The target was the sporulation protein YqfC from Eubacteriales, or possibly one domain of it, and the binder was a 123-residue nanobody.

Target sequence: MKKNKTKNILIKSIKKGLTEGIELPNEIVLNIPLITIIGKNKIVIENFKNIVQYSNENIKVNTSCGIFEIVGKSLFLKELNKNKILIKGILKQFEFM

Starting nanobody: QVQLVESGGGLVQAGGSLRLSCTASGRTSGIIEVAWFRQAPGKERDRVSAIMWSSGKTWYHDSVKGRFTISRDNAKNTVYLQMNSLKPEDTAVYYCAALVNVDPRTNIYEKYWGQGTQVTVSS

Folding the sequences together gives this model.
Amino acid sequence: MKKNKTKNILIKSIKKGLTEGIELPNEIVLNIPLITIIGKNKIVIENFKNIVQYSNENIKVNTSCGIFEIVGKSLFLKELNKNKILIKGILKQFEFM
Amino acid sequence: QVQLVESGGGLVQAGGSLRLSCTASGRTSGIIEVAWFRQAPGKERDRVSAIMWSSGKTWYHDSVKGRFTISRDNAKNTVYLQMNSLKPEDTAVYYCAALVNVDPRTNIYEKYWGQGTQVTVSS
Repeated sequence: MKKNKTKNILIKSIKKGLTEGIELPNEIVLNIPLITIIGKNKIVIENFKNIVQYSNENIKVNTSCGIFEIVGKSLFLKELNKNKILIKGILKQFEFM
Repeated sequence: QVQLVESGGGLVQAGGSLRLSCTASGRTSGIIEVAWFRQAPGKERDRVSAIMWSSGKTWYHDSVKGRFTISRDNAKNTVYLQMNSLKPEDTAVYYCAALVNVDPRTNIYEKYWGQGTQVTVSS
């Protein structure tokens, strides 16, 4: 039994109160990455699987929608936890591979 | 699974020097990058310097280039930040952080933080 399953259930309780569509939003929210780009210097990725490449010029993140690639300069992970990555640096290009 | 302990902070006059240390213990074999961050009151925690573990490549924030030097001692699992020509604006709590690949088969990364050490630079 996966411990990540228990954490996802706790997160679902908040989203459940917001949507009423528990069966749809829960499955979609848990499986689909939410990627937020703020200016040219910050990217937040939620609902990712794992990091497959990390350097200060190139970061690749595995998601349910494919590998998301960030290209830039002076890239680093300001925050990283099970459900969220905060990347800072000079962002030049990003795309799904 | 990785513990980081900082040391070397303190009070110093402007123009002085301090050397910070960060010792990693626990499951350290997967360390990818070690970095120093700092946070002054009312400000976000910002990255000061970093060293990539395998290549030894270093990075410095523009505000500290030429004054700060990051280095590592592989035998002691320790990273140092030599801080020279200190200015009052360098006053902050300094944190050591390690990015670790905790499961190389699946590339699961985790970030670990030390407790922080206070650096105060008086004018």

The site on YqfC comprised two stretches of strand and loop, Lys49 to Glu57 and Ser74 to Leu80, with Lys88 nearby. Numbering is sequential along each chain and follows no antibody scheme. The structures, and whether binding rose or fell, came from computation and were never checked by experiment. Each mutant was made from, and compared with, the best design up to that point, called the baseline.

## Mutant 1

The CDR3 substitution p.Leu99Met was predicted to diminish binding sharply. Leucine had rested against the target's Tyr54 and Leu77, whereas with methionine the complex could not be modelled reliably. Both are hydrophobic, so the longer, unbranched shape may have been the difficulty.

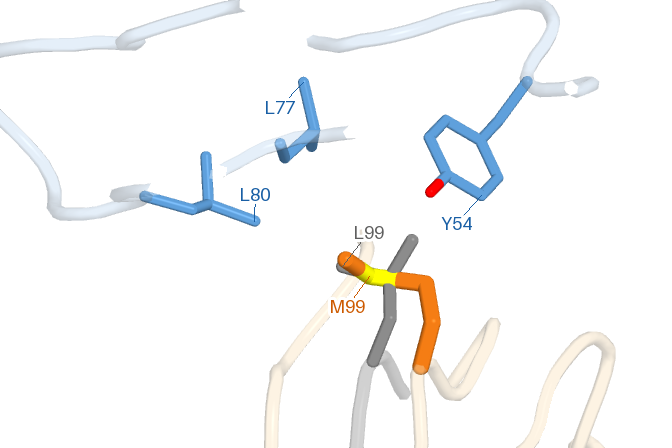
Close-up of p.Leu99Met with target Tyr54, Leu77 and Leu80, showing the old side chain in gray, the new in orange and target residues in blue. Here and below, any dashes link polar atoms that lie close in one sampled model; the discussion ignores those that don't recur across predictions.

## Mutant 2

With p.Asn107Ile, also in CDR3, the nanobody ranked lower. Asparagine had only grazed target Asn50, Ile51 and Val52. Isoleucine settled against Val52, but the neighbouring binder residue Thr106 lost its backbone hydrogen bond to target Asn50, which perhaps outweighed the new hydrophobic contact.

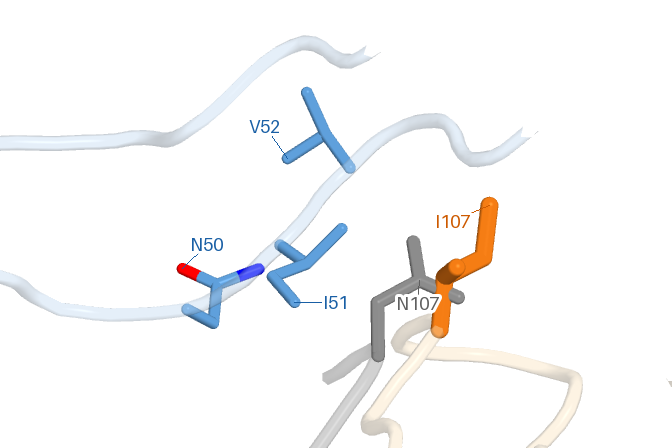
p.Asn107Ile beside target Asn50, Ile51 and Val52.

## Mutant 3

The CDR3 mutant p.Lys111Thr was expected to be a much weaker binder. Lysine had hydrogen-bonded to the backbone of target Leu77, and no trustworthy binding mode emerged without it. The short threonine probably lacked the reach to engage that strand.

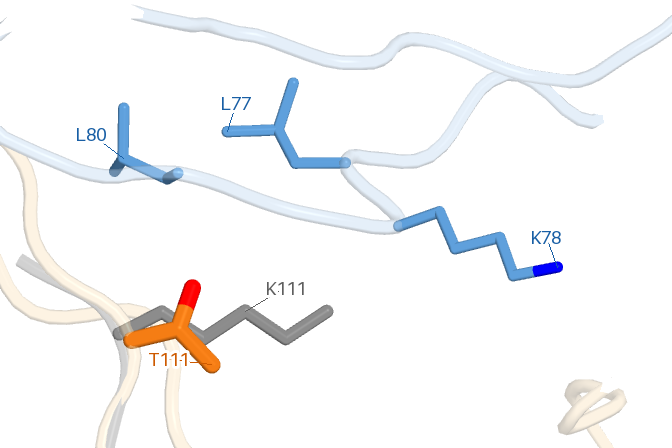
p.Lys111Thr overlaid on the baseline pose, with target Leu77, Lys78 and Leu80.

## Mutant 4

Combining p.Lys57Tyr/p.Tyr109Gln, in CDR2 and CDR3, gave a far poorer predicted binder. The binder's Lys57 had formed a salt bridge with the target's Glu57, and its Tyr109 had covered target Ile51. The pair removed both a charge and a hydrophobic ring and left the placement uncertain, so neither substitution could be blamed alone.

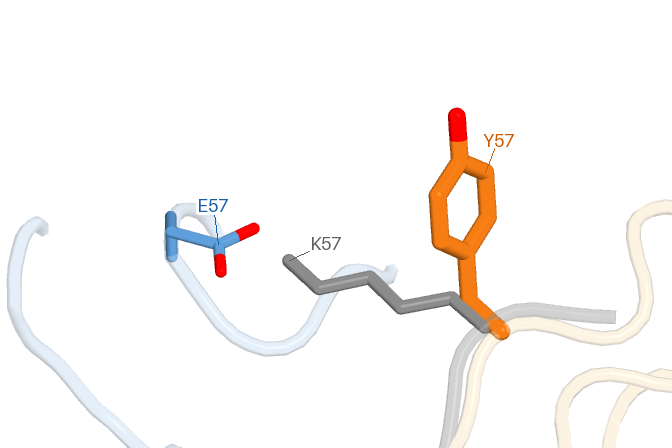
p.Lys57Tyr overlaid on the baseline pose, with target Glu57.

## Mutant 5

In CDR2, p.Met52Leu ranked far lower. Methionine had lain against the ring of target Tyr54, and the leucine mutant could not be positioned with any certainty. A branched side chain may have fitted poorly where a slender, flexible one could adapt.

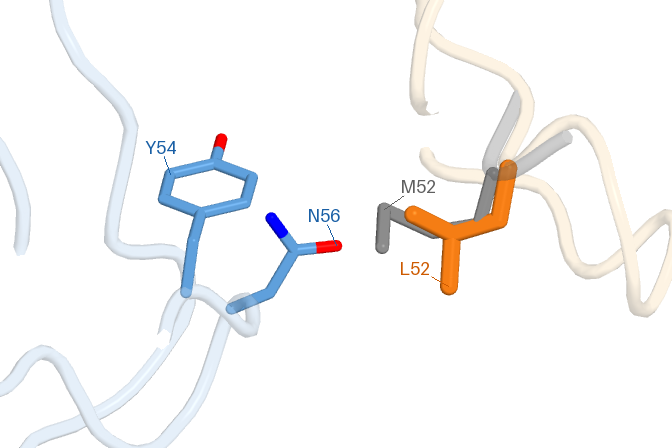
p.Met52Leu overlaid on the baseline pose, with target Tyr54 and Asn56.

## Mutant 6

The single substitution p.Tyr109Glu was predicted to diminish binding greatly. It replaced the ring over target Ile51 with a carboxylate, and no dependable complex resulted. Burying a charge against a hydrophobic side chain is costly, which plausibly explained the loss.

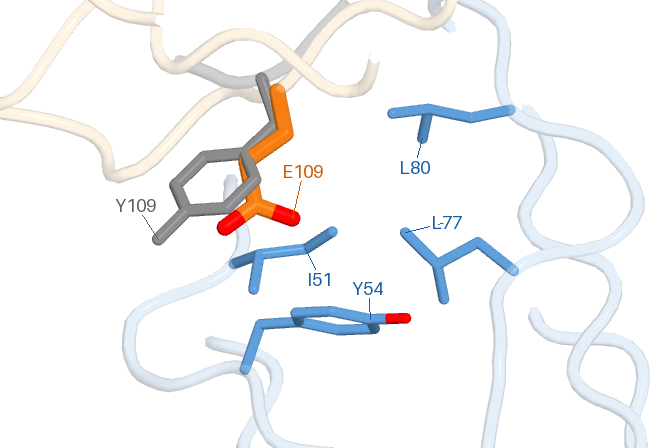
p.Tyr109Glu overlaid on the baseline pose, with target Ile51, Tyr54, Leu77 and Leu80.

## Mutant 7

At the same position, p.Tyr109Phe was predicted to boost binding and became the baseline. The ring still met target Ile51, and framework Glu44 gained a salt bridge to target Lys88. Shedding the hydroxyl may have suited a nonpolar patch, consistent with the results for glutamate and glutamine.

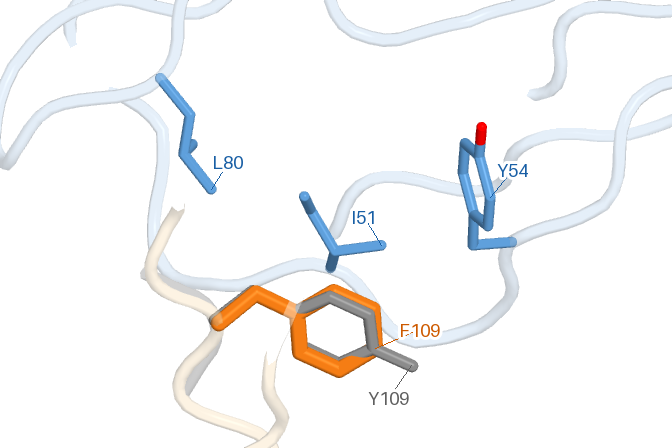
p.Tyr109Phe among target Ile51, Tyr54 and Leu80.

## Mutant 8

The p.Leu99Ile mutant was a poorer predicted binder. Isoleucine kept leucine's contact with target Leu77 but let go of Tyr54, while binder Lys111 came to lean on target Leu80. Moving the branch closer to the backbone seemed to worsen the fit.

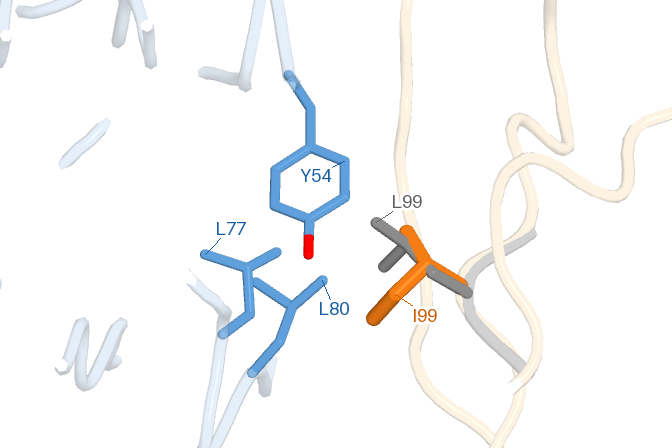
p.Leu99Ile with target Tyr54, Leu77 and Leu80.

## Mutant 9

With p.Leu99Phe, the nanobody ranked much lower. Leucine's contacts with target Tyr54 and Leu77 gave way to an unreliable model of the complex. The rigid ring was probably too bulky for the space between them.

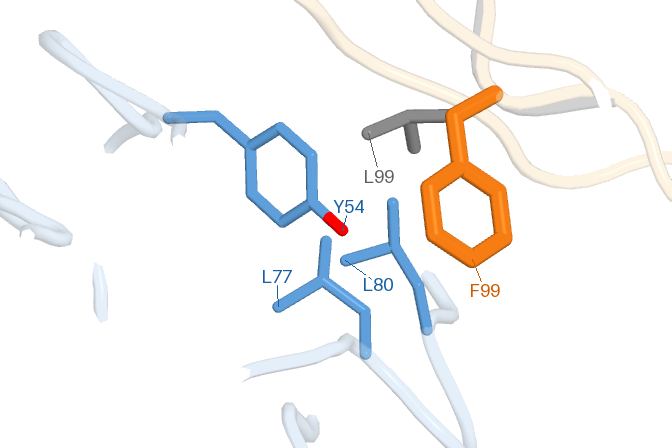
p.Leu99Phe overlaid on the baseline pose, with target Tyr54, Leu77 and Leu80.

## Mutant 10

The CDR3 pair p.Leu99Ile/p.Lys111Met ranked about level with the baseline and was not kept. Ile99 now touched both target Tyr54 and Leu77, and Met111 traded lysine's hydrogen bond for packing along target Leu77, Glu79 and Leu80. Binder Asn107 gained a backbone hydrogen bond to target Asn50, and Phe109 reached target Tyr54 as Met52 left it; the Glu44 bridge to target Lys88 disappeared. Since isoleucine alone had ranked lower, methionine appeared to compensate.

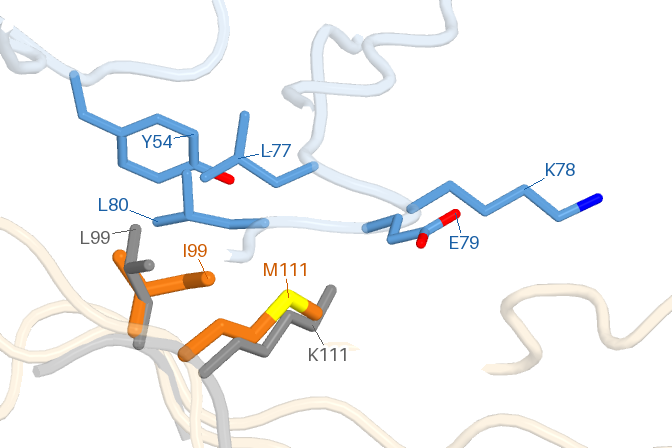
p.Leu99Ile/p.Lys111Met with target Tyr54, Leu77, Lys78, Glu79 and Leu80.

## Mutant 11

Predicted binding was essentially unchanged by p.Phe109Met, so phenylalanine stayed. Methionine preserved the contact with target Ile51, and framework Arg47 added a hydrogen bond to target Asn56. The position seemed to need hydrophobic bulk more than aromaticity.

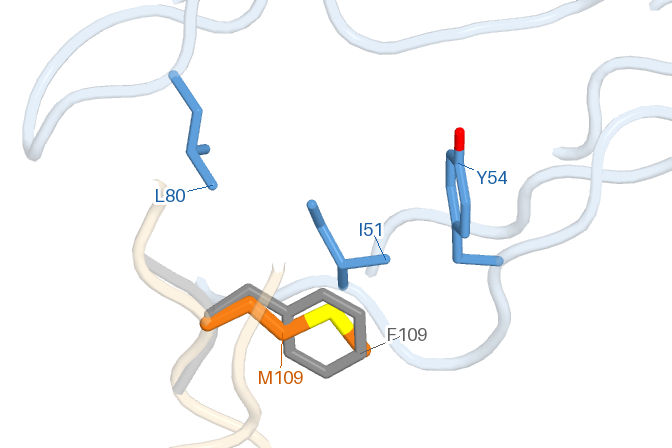
p.Phe109Met among target Ile51, Tyr54 and Leu80.

## Mutant 12

The CDR2 mutant p.Trp59Phe was expected to be a stronger binder and was carried forward. Tryptophan had touched and hydrogen-bonded to target Ser74, whereas phenylalanine lay against target Asn56 and Glu57. In the framework, Arg47 gained a hydrogen bond to target Asn56, and Asp46 replaced Glu44 as the partner of target Lys88. The smaller ring may have seated better against the Asn56 loop.

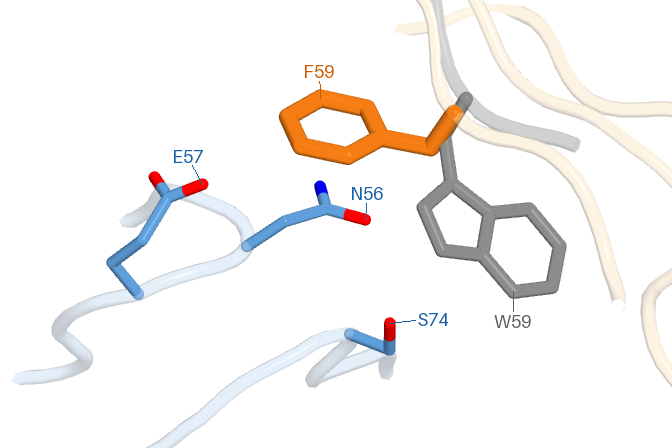
p.Trp59Phe near target Asn56, Glu57 and Ser74.

## Mutant 13

Together, p.Phe59Tyr/p.Lys111Met gave a better predicted binder, which took over as the baseline. Tyr59 kept the ring contacts with target Asn56 and Glu57 and added a hydrogen bond to Glu57. Met111 exchanged lysine's bond to the target Leu77 backbone for hydrophobic contact with Leu77 and Leu80. Unlike threonine, it presumably had the length to get there. Either substitution, or both, could have supplied the gain.

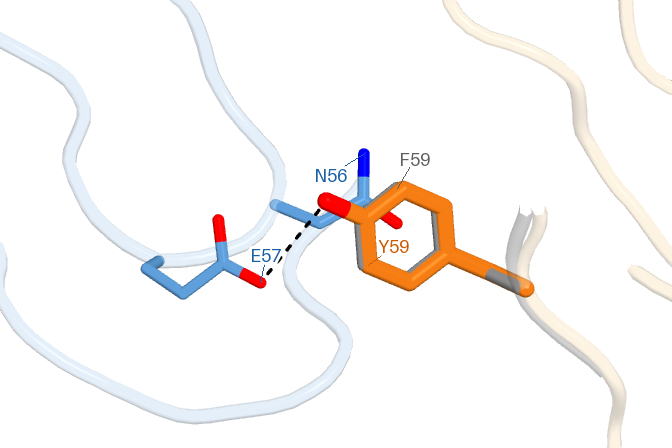
p.Phe59Tyr beside target Asn56 and Glu57.

## Mutant 14

The double substitution p.Met52Lys/p.Leu99Tyr was predicted to diminish binding severely. Both original residues had pressed against target Tyr54. Lys52 merely brushed Tyr54 and Ser55, while Tyr99 held only target Leu77, through packing and a hydrogen bond to its backbone. Binder Glu33 lost its bond to target Asn56, and Tyr59 came away from target Glu57, although Glu44 found a salt bridge to target Lys42. Disturbing the cluster around Tyr54 was a likely cause, but the two substitutions could not be separated.

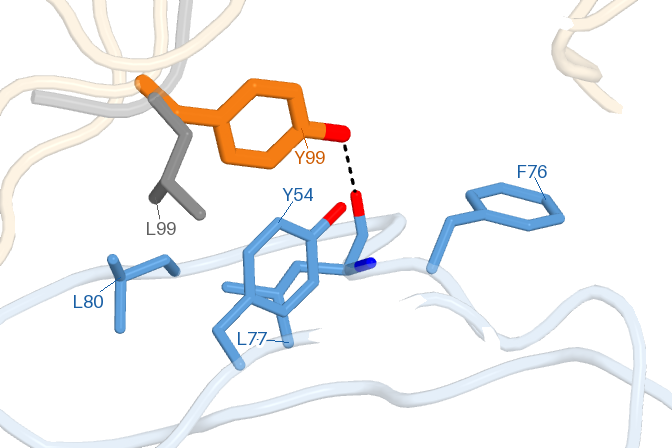
p.Leu99Tyr with target Tyr54, Phe76, Leu77 and Leu80.

## Mutant 15

Pairing p.Glu33His/p.Glu110Ile, in CDR1 and CDR3, produced a design that ranked far lower. Glu33 had lain against target Tyr54 and hydrogen-bonded to it and to Asn56, while Glu110 had scarcely reached target Leu80. No convincing binding mode remained. Those contacts made position 33 the likelier cause, though it was not tested alone.

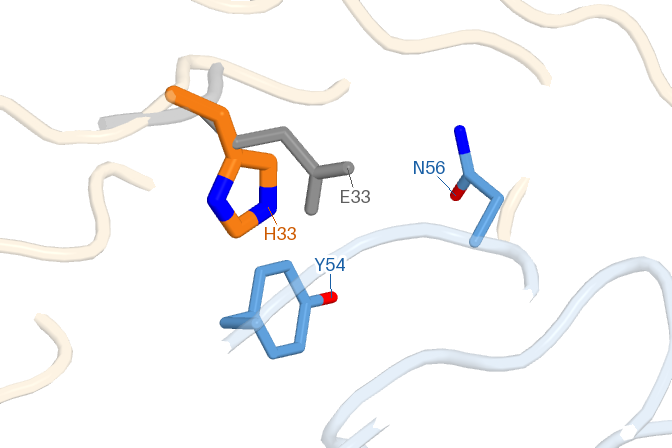
p.Glu33His with target Tyr54 and Asn56.

## Mutant 16

The p.Leu99Ala mutant was expected to be a weaker binder. Alanine lost leucine's contacts with target Tyr54 and Leu77 and made no lasting ones of its own, although binder Phe109 picked up Tyr54. The penalty was milder than methionine or phenylalanine had incurred on earlier baselines, suggesting that a gap here was easier to tolerate than a misfit.

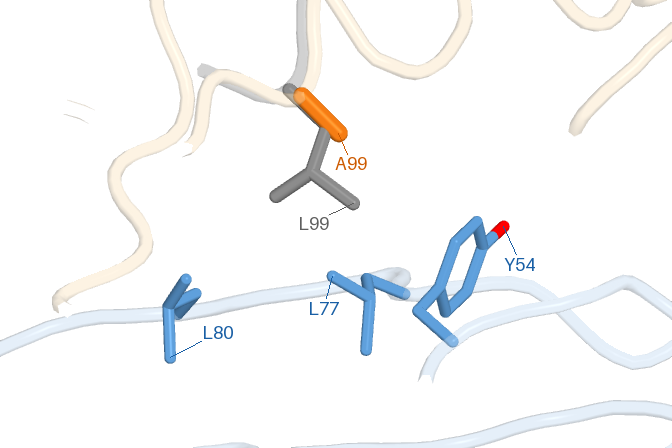
p.Leu99Ala with target Tyr54, Leu77 and Leu80.

## Mutant 17

In CDR3, p.Ile108His left the ranking about the same and was not adopted. Isoleucine had only skimmed target Lys49 and Asn50, and histidine made no persistent contact, so this position probably contributed little.

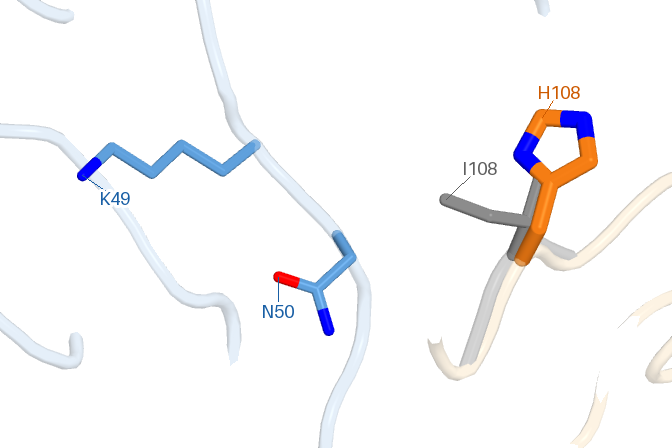
p.Ile108His near target Lys49 and Asn50.

## The final design and what the target wants

The best design overall was mutant 13, which differed from the start by p.Trp59Tyr/p.Tyr109Phe/p.Lys111Met. It was a far better predicted binder than the starting nanobody, and its interface was modelled with confidence.

Final nanobody: QVQLVESGGGLVQAGGSLRLSCTASGRTSGIIEVAWFRQAPGKERDRVSAIMWSSGKTYYHDSVKGRFTISRDNAKNTVYLQMNSLKPEDTAVYYCAALVNVDPRTNIFEMYWGQGTQVTVSS

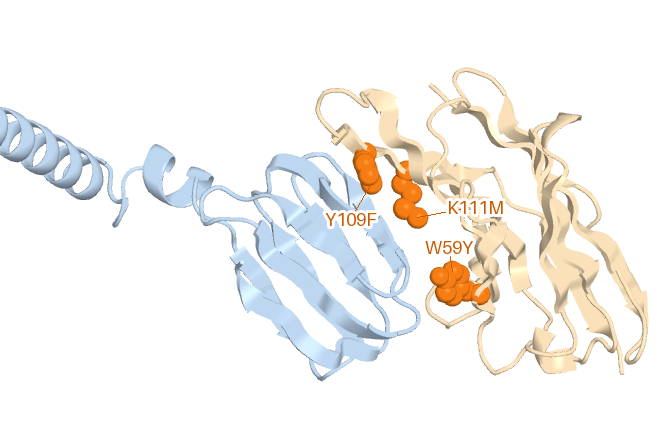
The whole final complex, with the target in pale blue, the binder in pale orange and the side chains that differ from the start as orange spheres.

The predictions favored a closely fitted cluster around the target's Tyr54: leucine at binder position 99, also reaching target Leu77; methionine at 52; and glutamate at 33, hydrogen-bonded to target Tyr54 and Asn56. They favored phenylalanine or methionine at 109 over target Ile51, and a long side chain at 111, with methionine lying along target Leu77 and Leu80. At 59 they preferred a single aromatic ring against target Asn56 and Glu57, with tyrosine able to hydrogen-bond to the latter.

The best design also retained Lys57, paired with target Glu57, and the Thr106 backbone bond to target Asn50. Its framework contributed too, with Phe37 and Arg47 against target Phe76, Arg47 bonded to target Asn56, and Glu44 and the Arg45 backbone holding target Lys78, although none of these positions was varied.

The predictions argued against reshaping Leu99 or Met52, even conservatively, and against glutamate at 109, threonine at 111 or isoleucine at 107. Replacing Glu33 or Lys57 also looked risky, though that evidence came only from double mutants.